# Designing a minibinder for a Cytophagia DUF4926 protein

Target, a DUF4926 domain-containing protein from Cytophagia: MKFELYTQAALSTSIPKYGLREGDVVTLVEFLEGDENLPNAYICEVFNAVGDTIAVCTVKENQLYALSKNEILHVRTLEAA

Starting design, a 68-residue minibinder: GKKSSQEKFYEENKDLVKKYADEIREDYGLPPDSSSKEVYDKFLEEEPELNLDDLTAAYMLLYEIRNQ

Predicted structure:
């Protein structure tokens, strides 16, 4: 388990179904242990800037990266559906 | 014990998991009463590039296998 639950990580890939892109921040809410054929993953909750949930989705552990002290968060406007 | 986020997510998605599992059974000629393990194994064998709904279903099937 690479990340701590109920912390934030960033996507290293896009999730087009929800309009999410590399660098978007997600909250890790549950760990999904894989097996020899399925990698570990997390159930992630994604919030907009005002705290509404916009997605709950499964993200593979290798599609997440830890935020660091050398990073500053920016605002991105979601594209309309 | 206390209900985990995974248990809650499974409960909220179990109808979707059943729908995809039944579609896999039909598409690949598995019996309607085939086990979650059989469906899971077929799922991974046939679909090397899972979309998000399929990926979620794979983990939920694995949850079922482990909690039977």
């Amino acid at each position: 388990m690479k990340f701590e639950l109920y912390t934030q990580a960033a996507l290293s890939t896009s999730i087009p179904k929800y309009g999410l892109r590399e660098g978007d921040v997600v909250t890790l809410v549950e760990f999904l242990e894989g097996d020899e054929n399925l990698p570990n993953a997390y159930i992630c909750e994604v919030f907009n800037a005002v705290g509404d949930t916009i997605a709950v989705c499964t993200v593979k552990e290798n599609q997440l990266y830890a935020l660091s002290k050398n990073e500053i968060l920016h605002v991105r406007t979601l594209e309309a559906a | 014990g206390k209900k985990s986020s995974q248990e809650k997510f499974y409960e909220e998605n179990k109808d979707l998991v059943k729908k995809y599992a039944d579609e896999i059974r039909e598409d690949y000629g598995l019996p309607p009463d085939s086990s979650s393990k059989e469906v899971y194994d077929k799922f991974l064998e046939e679909e090397p590039e899972l979309n998000l709904d399929d990926l979620t279903a794979a983990y939920m099937l694995l949850y079922e296998i482990r909690n039977q």

The target site spans strand residues including E30, L32, I43, T58 and K60, a loop from E33 to N40, and a patch formed by I15, K17 and Y18. The binder's helix 1 lies near target E30 and I43, helix 2 meets the loop, and helix 3 runs from the patch across the strands to the loop.

All structures and outcomes here are computed predictions, with nothing measured in a lab. Below, target residues are labelled as such, and all others belong to the binder.

## Helix 3 and the front of helix 1

Q: How does D53E stack up against the starting design on predicted binding?

A: Roughly level. On helix 3, D53 forms a salt bridge with target K17, and the longer glutamate keeps that charge pairing. The starting design stays.

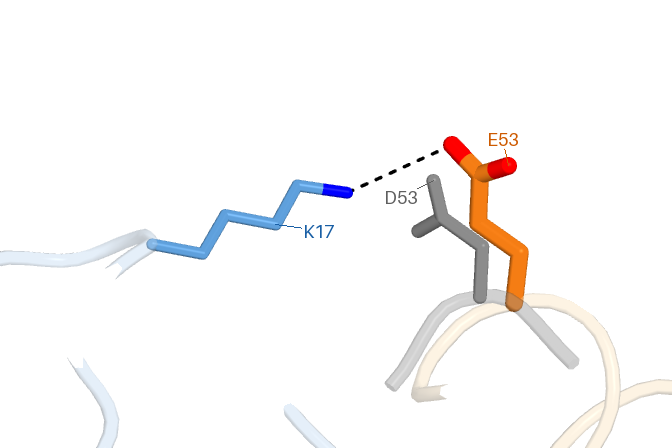
D53E beside target K17, with the old side chain gray, the new one orange and the target blue. Only one of the repeated predictions is pictured each time, with dashes for its possible hydrogen bonds; some don't hold up in repeat predictions, and the text doesn't count them.

Q: What is the predicted verdict on M60V: tighter, looser or the same binding?

A: About the same, so M60 stays. This helix 3 methionine only grazes target L32, and valine makes no lasting contact. Y59 also stops resting against target P39, at no apparent cost.

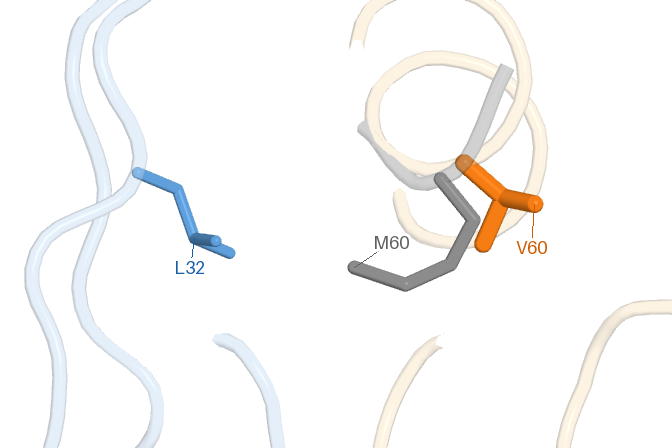
M60V with target L32.

Q: Suppose Q6S is introduced. Is binding predicted to drop?

A: No, it is predicted to stay about level. On helix 1, Q6 lies against target E30 and L32, while serine hydrogen-bonds to target E30 through its backbone and side chain. The trade seems even, and Q6 remains.

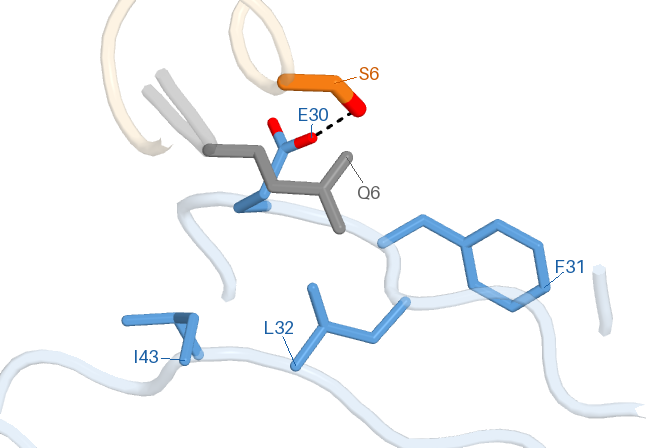
Q6S with target E30, F31, L32 and I43.

Q: Is predicted binding up, down or flat after M60K?

A: Down, so the mutation is dropped. M60 only brushes target L32, and the variant cannot be placed reliably, so contacts offer no explanation. Since valine is tolerated, this position may prefer a nonpolar side chain to a charged one.

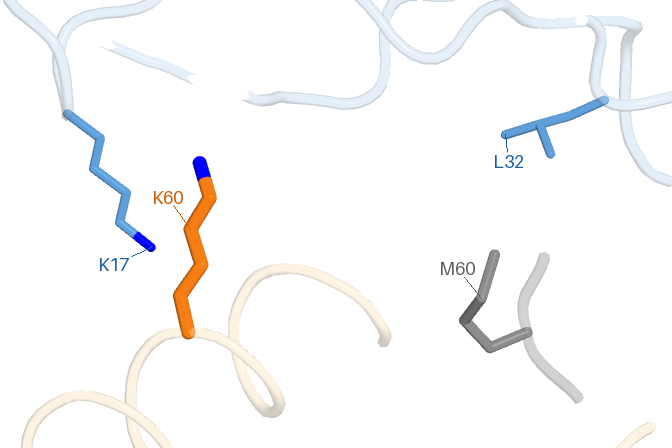
M60K laid onto the earlier design's pose, with target K17 and L32.

## The target loop and the start of helix 3

Q: How does Y40R compare with the best design so far on predicted binding?

A: Behind it, so Y40 stays. This helix 2 tyrosine hydrogen-bonds to target D35 and sits against target D35 and L38. Arginine could in principle pair with an aspartate, but the variant has no dependable bound arrangement. A charge may be a poor substitute for the ring.

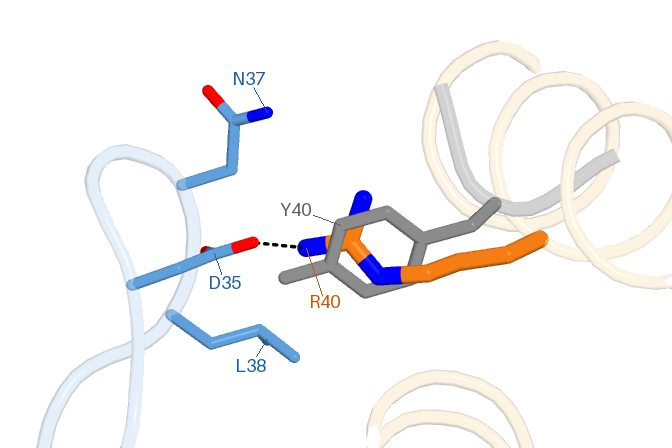
Y40R with target D35, N37 and L38.

Q: Is binding with L52T predicted to be tighter, looser or the same?

A: Tighter, and this becomes the best design so far. On helix 3, leucine touches target I15 and Y18. Threonine touches target I15 and C57 and hydrogen-bonds to the backbone of target T58, while neighboring D53 gains packing against target K17. A smaller side chain with a hydroxyl may seat this end of the helix better.

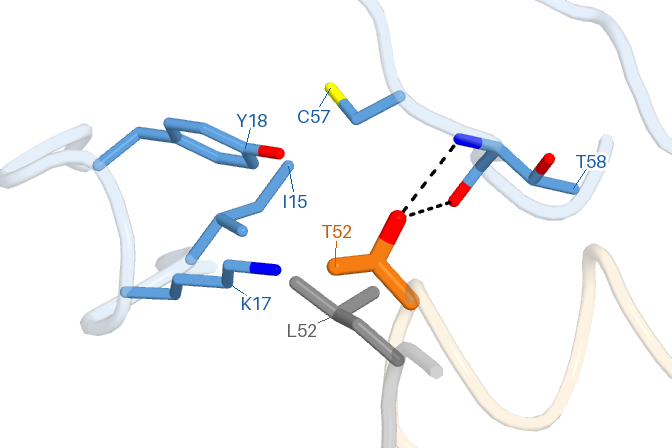
L52T with target I15, K17, Y18, C57 and T58.

## Across the strands and the loop

Q: Assume F9L+Y40T is introduced. Is binding predicted to fall?

A: Yes, by a large margin, and neither mutation is kept. On helix 1, leucine preserves the contact of F9 with target I43. Threonine at 40 loses the tyrosine's hold on target D35 and L38. That loss is a plausible cause, in line with Y40R, but F9L may share the blame.

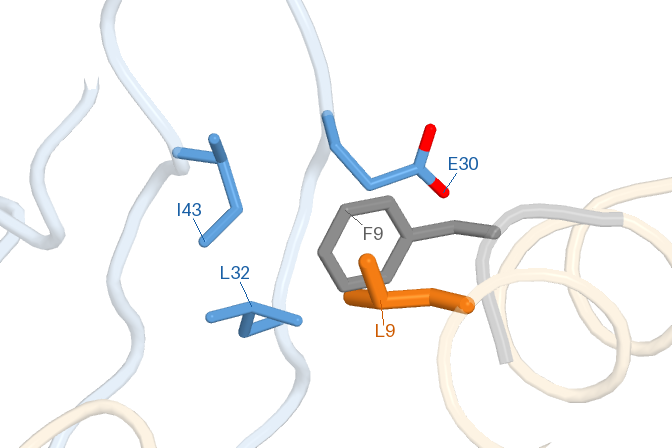
F9L with target E30, L32 and I43.

Q: Up, down or flat: where does predicted binding go with Q6W+Y59S?

A: Down, so both are set aside. In the best design so far, Q6 touches target E30 and hydrogen-bonds to the backbone of target F31. Tryptophan touches target E30 and I43 without that bond. On helix 3, Y59 nestles among target L32, L38, P39, A41 and T58 and hydrogen-bonds to the backbone of target P39, whereas serine reaches only target L32. Vacating this largely nonpolar surface is probably costly, though the two effects cannot be separated.

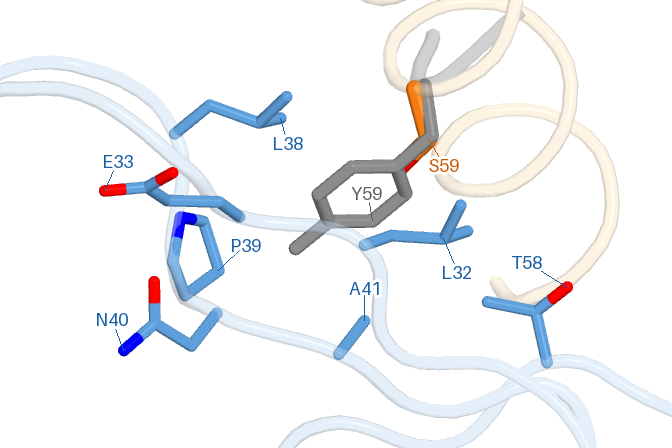
Y59S with target L32, E33, L38, P39, N40, A41 and T58.

## Opposite target K17

Q: How does D53W stack up against the best design so far on predicted binding?

A: Behind it, so D53 stays. Aspartate both lies against target K17 and forms a salt bridge with it, while the uncharged tryptophan hardly meets it. T52 also loses its contacts with target I15, C57 and T58, suggesting that the bulky ring disturbs its neighbor.

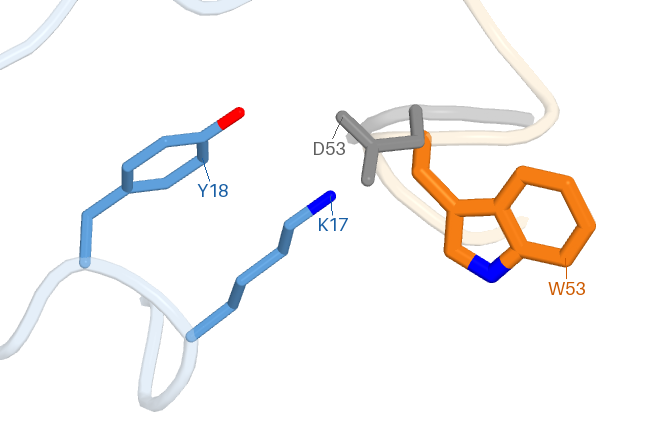
D53W with target K17 and Y18.

Q: With T52 in place, what is the predicted verdict on D53E: tighter, looser or the same?

A: Looser, and it is not kept. Glutamate retains the salt bridge with target K17 but not the packing, and T52 loses touch with target I15. The same mutation is neutral beside L52, so side-chain length seems to matter more beside T52.

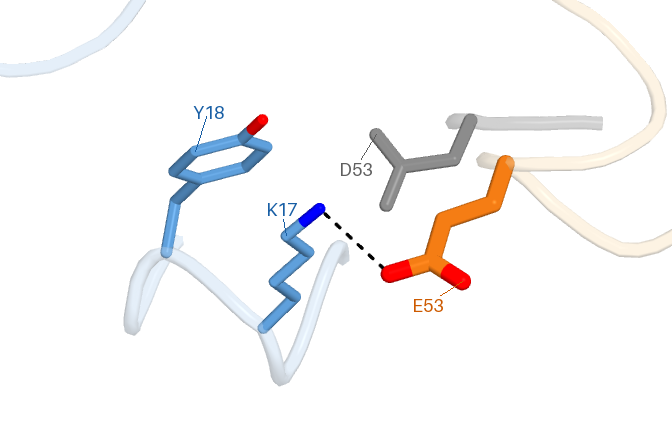
D53E with target K17 and Y18.

## The strands around target L32 and T58

Q: Suppose Q6V+F43L is introduced. Is binding predicted to drop?

A: No, it is predicted to rise, and both mutations join L52T in the best design so far. Valine gives up the hydrogen bond from Q6 to the backbone of target F31 and rests against target E30 and L32, the latter a natural nonpolar partner. Position 43, on helix 2, has no persistent target contact before or after. It could act through the binder's own fold, so the credit belongs to the pair. S5 also gains packing against target E30.

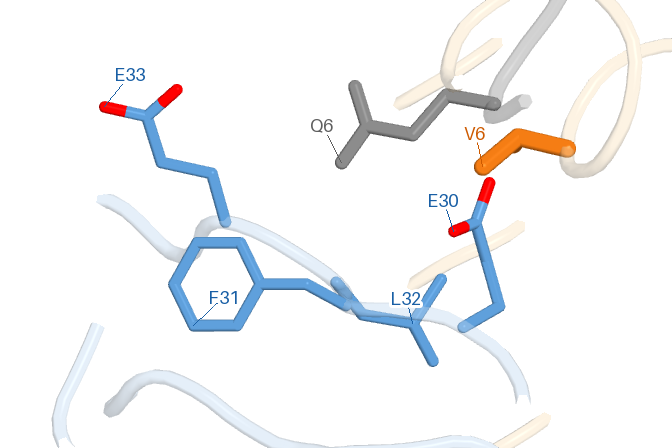
Q6V with target E30, F31, L32 and E33.

Q: Is predicted binding up, down or flat after T56A+Y59R?

A: Far down, and both are discarded. On helix 3, alanine removes the hydroxyl with which T56 hydrogen-bonds to target T58. Arginine replaces a tyrosine that touches target L32, L38, A41 and T58 and bonds to the backbone of target P39. The variant's placement is too uncertain to read new contacts, but a charge plausibly suits that nonpolar surface poorly. Either mutation could contribute.

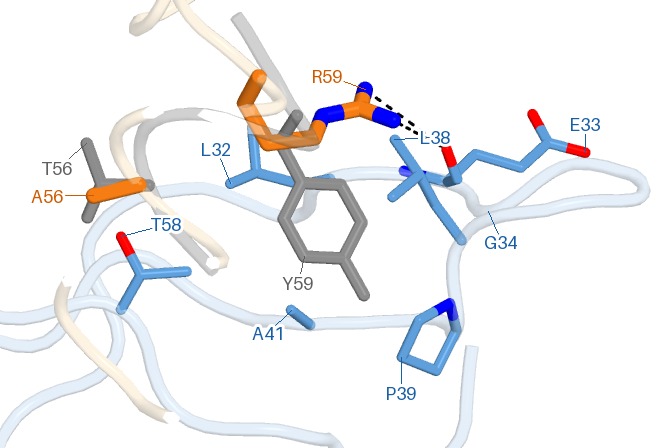
T56A+Y59R with target L32, E33, G34, L38, P39, A41 and T58.

Q: Where does F9Y+D54K stand against the best design so far on predicted binding?

A: Far ahead, and both are carried forward. F9 touches only target I43. Tyrosine also reaches target V56 and C57 and hydrogen-bonds to the backbone and side chain of target T58. T52 gives up target C57 and T58 but gains target K17, and Y59 regains target P39. On helix 3, neither D54 nor K54 makes a lasting target contact. The added hydroxyl is the most visible explanation, although the charge reversal may also help against a target that is acidic overall.

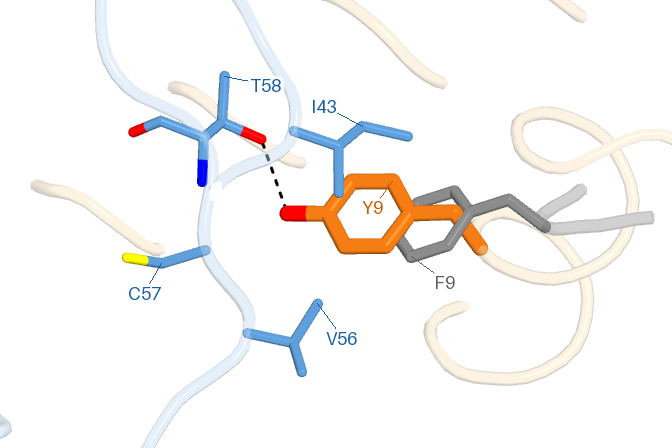
F9Y with target I43, V56, C57 and T58.

## Helices 2 and 3 along the loop and strands

Q: Is binding with L44Y+T56S predicted to be tighter, looser or the same?

A: Much looser, so neither is kept. On helix 2, L44 leans on target N37 and L38, while tyrosine keeps only target N37. Serine at 56 retains a hydroxyl, yet loses the hydrogen bond to target T58 and only skims it. Y9 loses its bonds to target T58 and its contact with target C57. T52 regains its bond to the backbone of target T58, and L62 meets target D35. The disrupted network around target T58 may explain the fall, but neither mutation is tested alone.

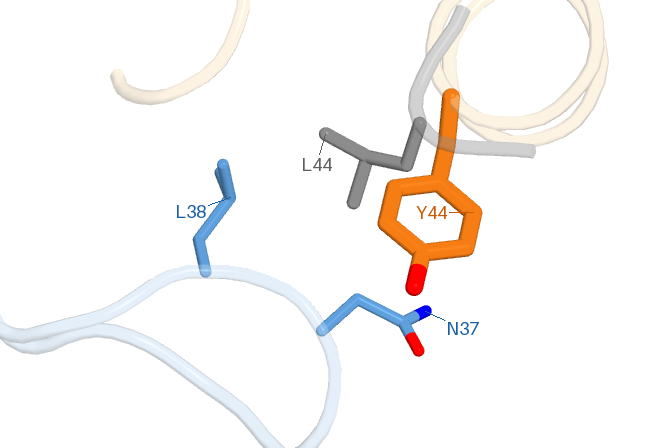
L44Y with target N37 and L38.

Q: Assume L44P+L55V is introduced. Is binding predicted to weaken?

A: Yes, it is predicted to drop, so both leucines stay. Proline loses the contacts of L44 with target N37 and L38 and may distort helix 2. On helix 3, L55 spans target T58 and K60, while the shorter valine reaches only target T58. Elsewhere, A58 loses target L38, S5 swaps packing for a hydrogen bond to target E30, Y59 gains target K60, and M60 gains target L32. These shifts do not single out either mutation.

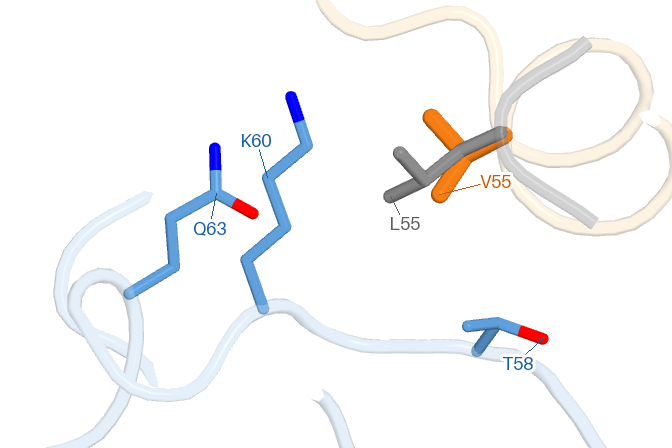
L55V with target T58, K60 and Q63.

Q: Up, down or flat: what happens to predicted binding with R66E?

A: Sharply down, so R66 stays. Near the end of helix 3, arginine hydrogen-bonds to the backbone of target E33 and G34. Glutamate cannot donate such bonds, finds no stable contact and is probably repelled by this acidic loop. Farther away, Y9 loses target V56 and C57 and its bond to the backbone of target T58, while T52 regains a bond to that backbone.

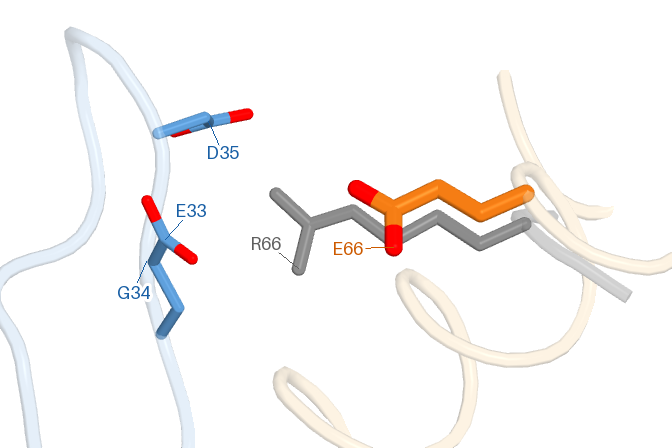
R66E with target E33, G34 and D35.

## The whole interface

The best design overall carries Q6V+F9Y+F43L+L52T+D54K and is predicted to bind far better than the start.

Its sequence: GKKSSVEKYYEENKDLVKKYADEIREDYGLPPDSSSKEVYDKLLEEEPELNTDKLTAAYMLLYEIRNQ

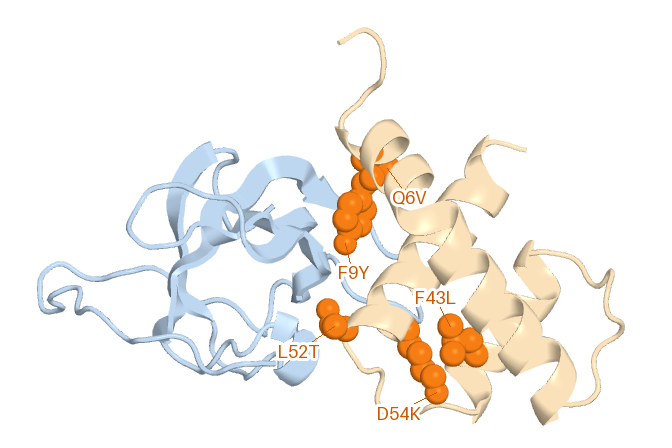
The final complex, with the target pale blue, the binder pale orange and the side chains that differ from the start as orange spheres.

On the strands, the predictions favor nonpolar packing combined with well-placed hydroxyls. Y9 covers target I43, V56 and C57 and joins T56 in hydrogen-bonding to target T58. Y59 covers the surface around target L32, L38 and A41, with V6 and L55 adding contact nearby. L43 and K54 arrive only in paired mutations, so their own value is unknown.

Along the loop, the predictions favor tyrosine at 40 for target D35, leucine at 44 for target N37 and L38, and arginine at 66 for the backbone. Near target I15 and K17, they favor a compact threonine at 52 beside a short, acidic aspartate at 53.

They disfavor a positive charge at 40 or 60, a negative charge at 66, and larger side chains at 53 once T52 is present. With less certainty, because the evidence comes from pairs, they also argue against removing the rings at 9 and 59, shortening 55 or 56, and placing tyrosine or proline at 44.